# An antibody Fv against SUMO1

The target was small ubiquitin-related modifier 1 (SUMO1), which cells attach to other proteins to regulate them. The site combined a hydrophobic strand surface, an arginine-bearing loop and an acidic stretch.

Target sequence: MSANQEEDKKPGDGGAHINLKVKGQDGNEVFFRIKRSTQLKKLMNAYCDRQSVDMNSIAFLFDGRRLRAEQTPDELDMEDGDEIDAMLHQTGGSGGGATA

Starting Fv: VH: EVQLQESGPSLVKPSQTLSLTCSVTGDSNGHGRSSWIRKFPGNKLEYMGYIRRRGRTYYHPSLKSRISITRDTSKNQHYLQLSSVTTEDTATYYCANRSPDYWGEGTLVTVSA VL: DIVLTQSPATLSVTPGDSVSLSCRASQSVRFPLHWYQQKSHESPRLLIKYAKVLESGIPSRFSGSGSGTDFTLSINSVETEDFGMYFCQQNQEEPSTFGGGTKLEIK

A model of the two together, with the target as the first chain:
């Protein structure tokens, strides 16, 4: 059976999916596989659930800019292996390492 | 370690097109935005624009009619073309990567008759 | 456009002094406020990312604080290699913009 040339996705290249790495402030890395067309809300929710934190307590950052939940990897030009930084919202202090 | 290096002419005549190349070495992985920033006499910095890995671009509104940023991922290079230059385009031009996390050494381009 | 106003324009200090450099934004910048150092005849070097995060390899005498519209770069006990220009940058919205810089010079 021949594949149709008008297919939206190529079987061999994974088409709409990419792997993204979310890197926490402690250096922990969590990997997600997501369609390029899926809103990043799905990734953000999964990350927060896994870390047992509230969605509103985490800022997700890519290329030095804050991500919005409704954005997609496709509109941000993300590629397989790209890194997203996850940073905890805090009231001063802990960013300076003062909790010793 | 990522290193960036600008190359191109140091002197350009008014009305010509300024063309610069940024060569990236080290483990850049093509990650993030590839950009051009210039520093005018008097230390004013201007973020000129960027190109994302899949080719989408952003250009500063004041330059939009004259600027083109392109890239060749197989060579780990990105390029600046700025057309119809005037003496007001005299600046040190930097290429950069990501937010930017890494800057090139910078190249002074003088626009003079 | 978000305008970043850095003050003072010039700081003259003796090595060993502690200093604070101000960056004030015309609109709120939540995280993407970055600080760079540029010494004479060198390219800019990223010091602080996201207002407060010290980059790898940057001495701990550098720190960043602030949020919203008021941001500060602090240098505890300035060393001779710290003299040069300091710039803040915002990536909150396009176009990304830089402050006018603060020159740190030896008294």

All structures and binding outcomes were computed, and none was checked by experiment. Numbering runs sequentially along each chain. Binder residues are marked VH or VL, and unmarked residues belong to the target. Each variant was compared with the baseline, the best design up to that point.

## The CDR loops along the site

On this prediction, VH R53Y + VL P32V left binding about the same. Neither the starting Fv nor this variant settled into a reliable pose, so the CDR-H2 and CDR-L1 mutations had no contacts to interpret.

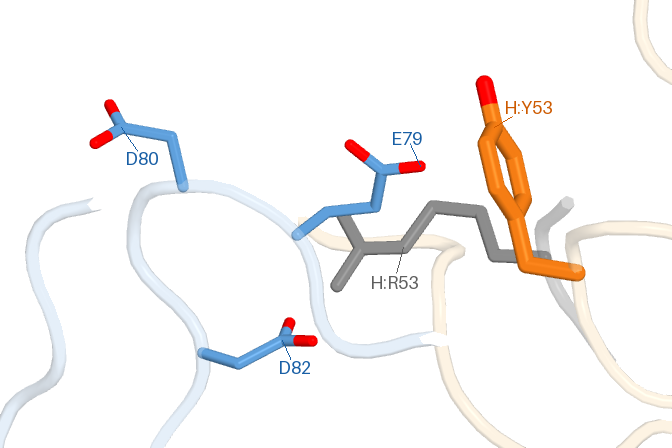
VH R53Y with Glu79, Asp80 and Asp82; close-ups show old side chains in gray, new ones in orange and target residues in blue. Each close-up shows one of several predicted models, with close polar atoms joined by dashes; some don't hold up in repeat predictions, and the text doesn't count them.

For VH S99A + VL N91G, predicted affinity increased. A defined pose emerged, in which the backbone of VH Ala99 (CDR-H3) hydrogen-bonded to Arg65 and VL Gly91 (CDR-L3) paired backbone to backbone with Arg66. Smaller side chains may have let both loops approach closely. The pair became the baseline.

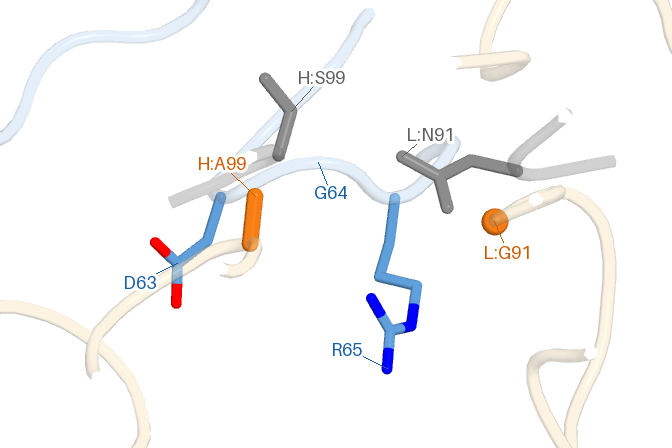
VL N91G + VH S99A with Asp63, Gly64 and Arg65.

VH R52T + VL Q92D made the Fv bind better in the model. In CDR-H2, VH Arg52 had lain against Leu76 and Asp77, hydrogen-bonding to the Leu76 backbone; threonine packed on Asp77 and hydrogen-bonded there instead. In CDR-L3, VL Gln92 had only grazed Arg66, whereas aspartate formed a salt bridge with it. Either could have helped, and both were kept.

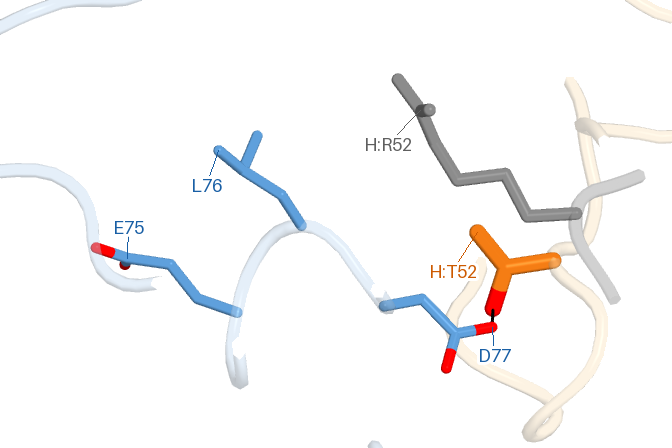
VH R52T with Glu75, Leu76 and Asp77.

The VL F31I variant lost predicted affinity. Isoleucine retained the phenylalanine's contacts with Ala59, Leu61, Met87 and His89 but no longer reached Leu88. Although new contacts appeared elsewhere, VL Pro32 left Arg65, and VL His34 and VL Tyr50 left Gly64, suggesting that the smaller side chain altered how VL sat. It was not retained.

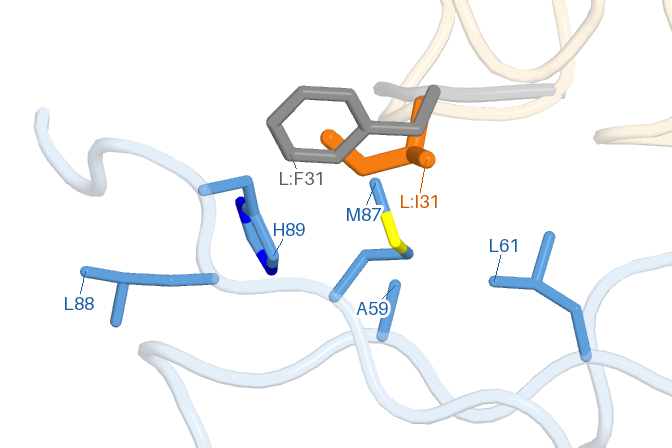
VL F31I with Ala59, Leu61, Met87, Leu88 and His89, the old binder overlaid on the new pose.

## The VH arginines and the VL loops

In this binder, VH G30T + VH R53Y sharply reduced predicted binding, and the pose became uncertain. VH Gly30 in CDR-H1 had made no lasting contact, while VH Arg53 had rested on Glu79. Removing a positive charge beside that acid, or restricting a flexible glycine, could have been responsible.

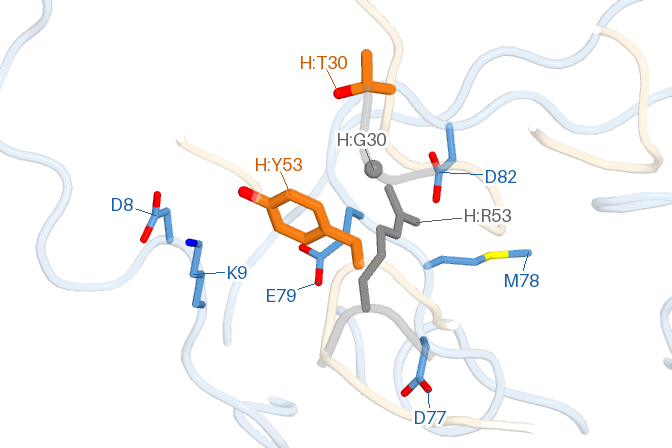
VH G30T + VH R53Y with Asp77, Met78, Glu79 and Asp82.

The sequence containing VH R53Q + VH R54M was predicted to bind far more loosely, with no dependable pose. Both arginines had contacted Glu79, VH Arg54 through a salt bridge, and the latter had also held Asp77. Neutral replacements removed a possible repulsion from Arg36, but probably gave up much more attraction to the acidic stretch.

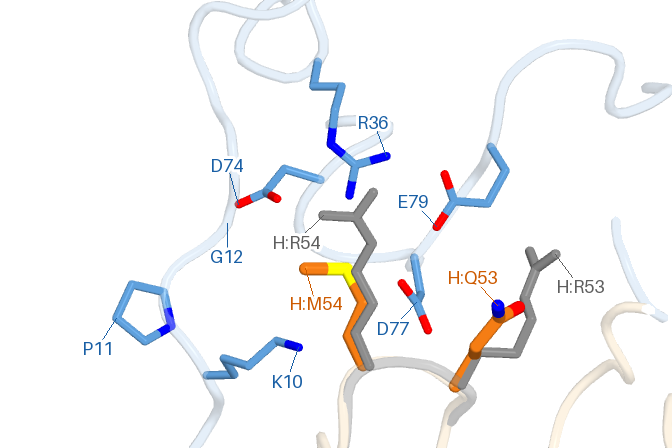
VH R53Q + VH R54M overlaid on the earlier pose, with Arg36, Asp74, Asp77 and Glu79.

By the same calculation, VH R33T + VH R98Y made binding much weaker and left the pose unresolved. VH Arg33 in CDR-H1 had formed a salt bridge with Asp63, despite lying against the like-charged Arg65, and VH Arg98 in CDR-H3 had brushed Asp63. Neither replacement could supply a countercharge for that aspartate, a plausible cause of the loss.

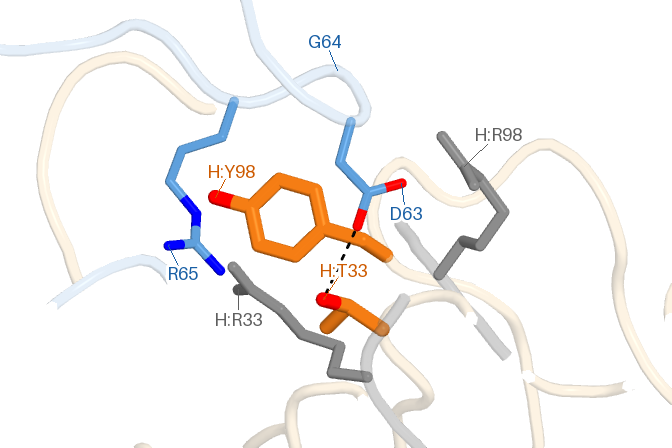
VH R33T + VH R98Y with Asp63, Gly64 and Arg65.

With VH R56Q + VL R30K, computed affinity fell far below the baseline. VH Arg56 in CDR-H2 had gripped Asp74 through a salt bridge and a hydrogen bond to its backbone; glutamine merely skimmed Glu75 and Asp77. In CDR-L1, VL Lys30 lost the arginine's packing on Arg66 and His89 while keeping a positive charge near Arg66. Both changes removed contacts, so either could have mattered.

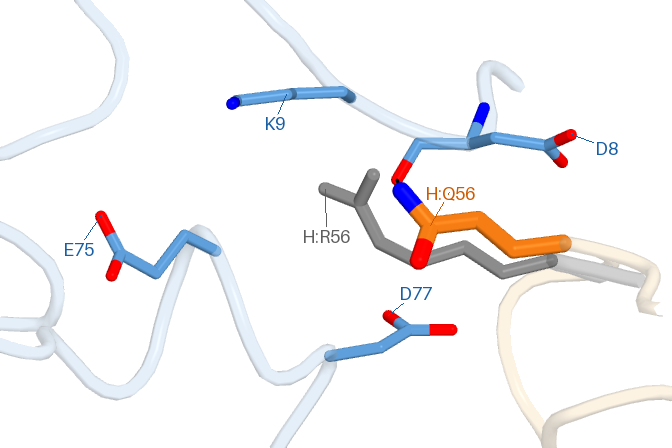
VH R56Q with Glu75 and Asp77, the old binder overlaid on the new pose.

VL P32L + VL G91Y made the modelled Fv bind far worse, without a settled pose. VL Pro32 had nestled against Leu61, Arg65 and Arg66, and VL Gly91 had lain just beside Gly64, Arg65 and Arg66. Enlarging both probably crowded this close approach.

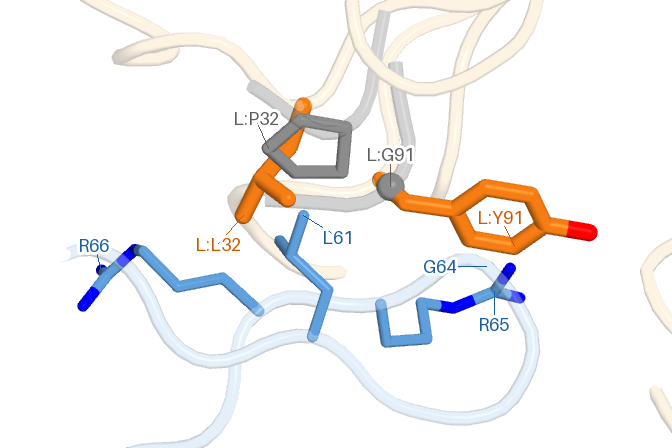
VL P32L + VL G91Y overlaid on the earlier pose, with Leu61, Gly64, Arg65 and Arg66.

The VH R33K + VH Y59P variant lost much of its predicted affinity, along with a reliable pose. Lysine preserved the charge of VH Arg33 but may not have matched its reach toward Asp63. VH Tyr59 had no persistent target contact, though proline could have distorted the base of CDR-H2. None of these arginine or loop variants displaced the baseline.

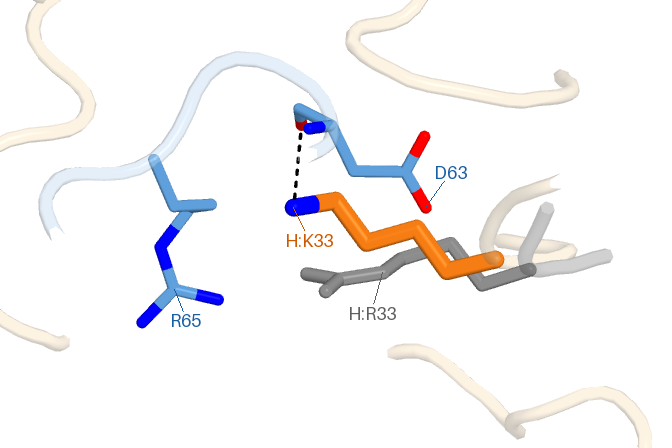
VH R33K with Asp63 and Arg65.

## VL and the Leu61–Met87 surface

In this Fv, VL F31I + VL P32V boosted predicted binding. VL Ile31 again covered Ala59, Leu61, Met87 and His89 without reaching Leu88, while VL Val32 kept the proline's contacts with Leu61 and Arg65 but not Arg66. Since VL F31I alone had done worse on the same baseline, valine made the difference in this pairing. The contacts did not show why, though replacing proline may have let CDR-L1 adjust. Both were carried forward.

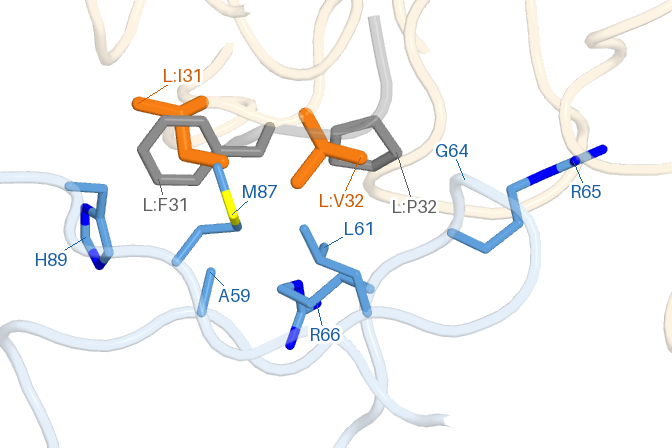
VL F31I + VL P32V with Ala59, Leu61, Arg65, Arg66, Met87 and His89.

The sequence containing VL Y50W bound more loosely in the prediction and was set aside. In CDR-L2, tryptophan kept the tyrosine's packing on Leu61 and Met87 but exchanged Gly64 for Asp85. The larger ring may have fitted this surface less well.

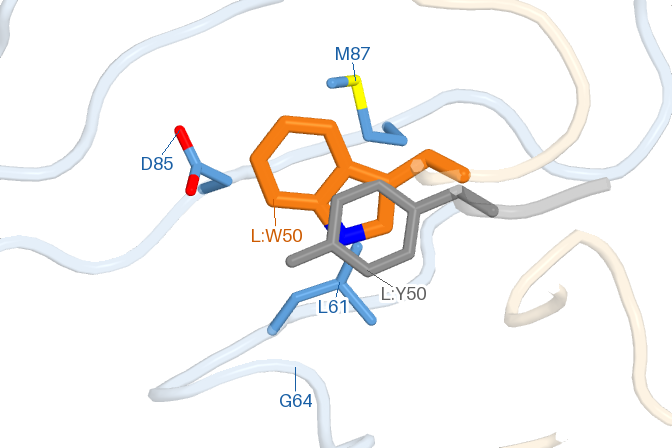
VL Y50W with Leu61, Gly64, Asp85 and Met87.

As modelled, VL I31R made binding weaker and shifted the pose. Arginine still lay on Met87 and His89 and added a hydrogen bond to the Leu88 backbone, but abandoned Ala59 and Leu61. The polar contact apparently did not repay the lost hydrophobic packing, and isoleucine stayed.

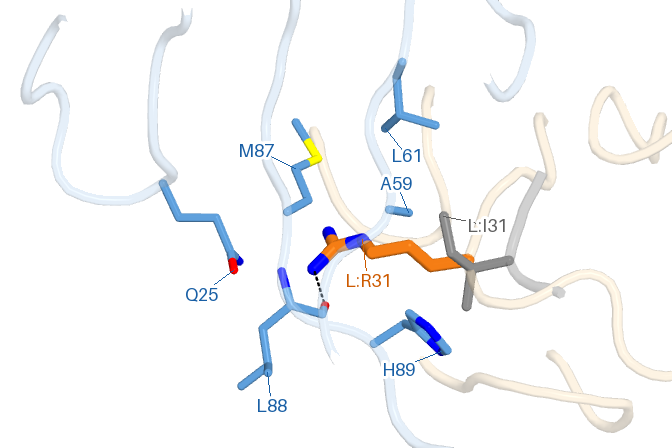
VL I31R with Ala59, Leu61, Met87, Leu88 and His89.

For VH R56K + VL Y50F, predicted affinity roughly matched the baseline, which stood. VH Lys56 preserved the positive charge, the hydrogen bond to the Asp74 backbone and packing on Asp77, but lost Glu75. VL Phe50 stayed on Leu61 and Met87 and exchanged Gly64 for Asp85, while VL Val32 lost Arg65. Tryptophan had made the same exchange, so ring size seemed a likelier reason for its poorer result.

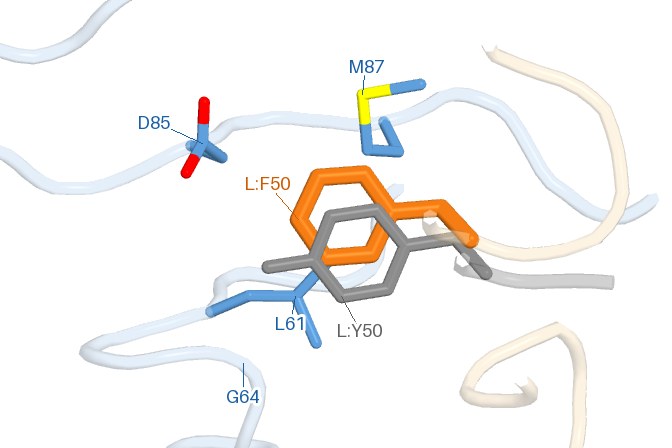
VL Y50F with Leu61, Gly64, Asp85 and Met87.

## Around Arg65 and Arg66

VL S96V made the Fv bind better by prediction and entered the baseline. In CDR-L3, serine had scarcely reached Arg65, whereas valine packed against it. An arginine's hydrocarbon stem and flat guanidinium face offer surface for a nonpolar neighbor, which probably explained the gain.

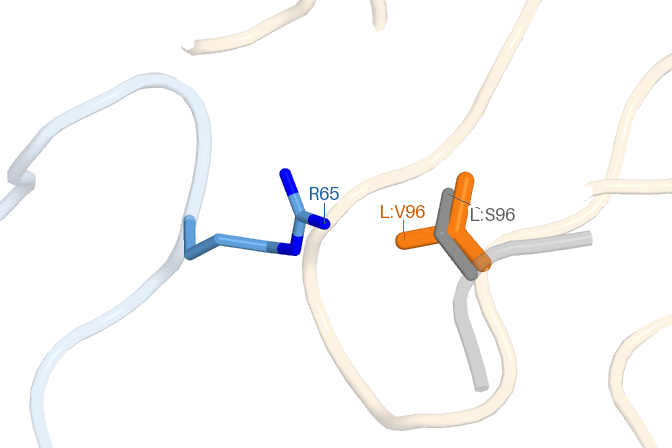
VL S96V with Arg65.

The VH R33D + VL G91D variant lost predicted affinity heavily and had no trustworthy pose. Although acids might have complemented Arg65 and Arg66, VH Asp33 replaced the salt-bridge partner of Asp63 with a like charge. VL Asp91 added a side chain where glycine had paired with the Arg66 backbone. Repulsion, crowding or both were plausible, and the pair was dropped.

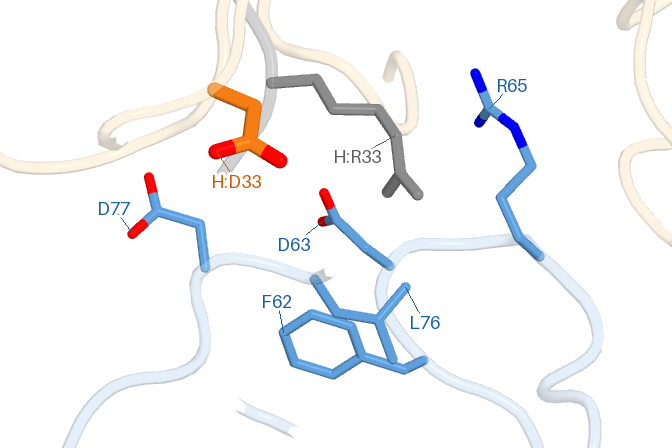
VH R33D overlaid on the earlier pose, with Phe62, Asp63, Arg65 and Asp77.

In this background, VH P100L + VL R30T improved predicted binding. VH Leu100 in CDR-H3 lightly touched Arg65, where proline had made no stable contact. VL Thr30 gave up most of the arginine's packing on Arg66 and His89 but removed its like charge. Meanwhile VH Arg33 left Arg65, lost its backbone hydrogen bond to Asp63, packed on Phe62 and formed a salt bridge with Asp82, and VH Arg54 hydrogen-bonded to the Gly12 backbone. Reduced repulsion may have contributed, though neither mutation was tested alone. Both were kept.

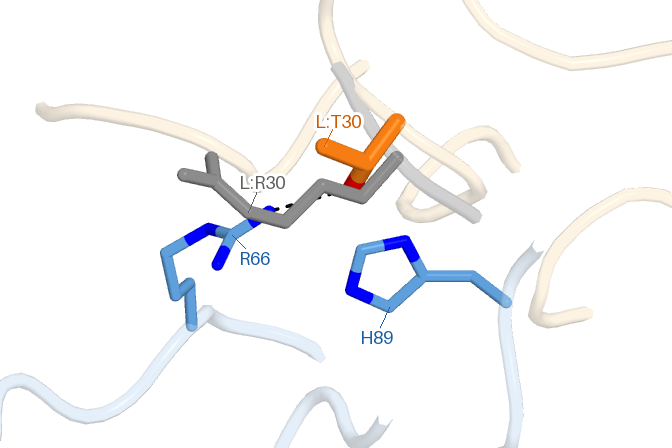
VL R30T with Arg66 and His89.

## What the target wants from a binder

The best design combined VH R52T + S99A + P100L with VL R30T + F31I + P32V + N91G + Q92D + S96V. Its predicted binding was far better than that of the starting Fv, and its interface was modelled with confidence.

Final Fv: VH: EVQLQESGPSLVKPSQTLSLTCSVTGDSNGHGRSSWIRKFPGNKLEYMGYITRRGRTYYHPSLKSRISITRDTSKNQHYLQLSSVTTEDTATYYCANRALDYWGEGTLVTVSA VL: DIVLTQSPATLSVTPGDSVSLSCRASQSVTIVLHWYQQKSHESPRLLIKYAKVLESGIPSRFSGSGSGTDFTLSINSVETEDFGMYFCQQGDEEPVTFGGGTKLEIK

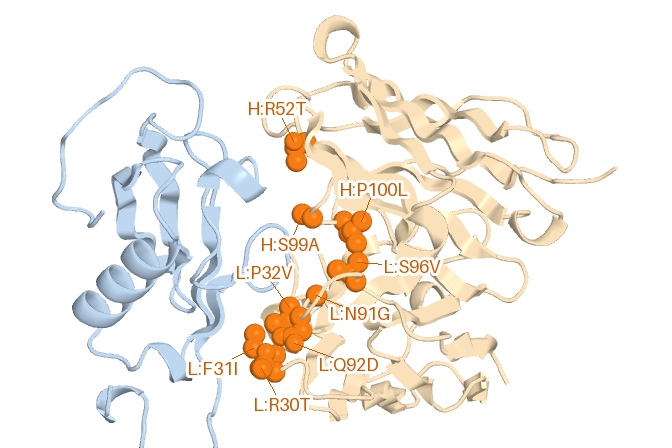
The final complex, with the target pale blue, the binder pale orange and side chains that differ from the start as orange spheres.

The predictions favored positive VH side chains facing the target's acids: VH Arg33 at Asp63 and Asp82, VH Arg98 at Asp63, VH Arg53 at Glu79, VH Arg54 at Asp74 and Asp77, and arginine or perhaps lysine at VH 56 near Asp74. VH Thr52 offered Asp77 a short hydrogen-bonding partner.

Around Arg65 and Arg66, they favored acids at VL 92 and VL 94, valine at VL 96, and small residues at VL 91 and VH 99. The strand surface suited VL Ile31 together with VL Val32, and a tyrosine-sized ring at VL 50.

The predictions argued against tryptophan at VL 50 and arginine at VL 31. On the evidence of paired mutations, they also disfavored neutralizing or reversing these VH charges, enlarging VL Gly91, and keeping a positive charge at VL 30 beside Arg66.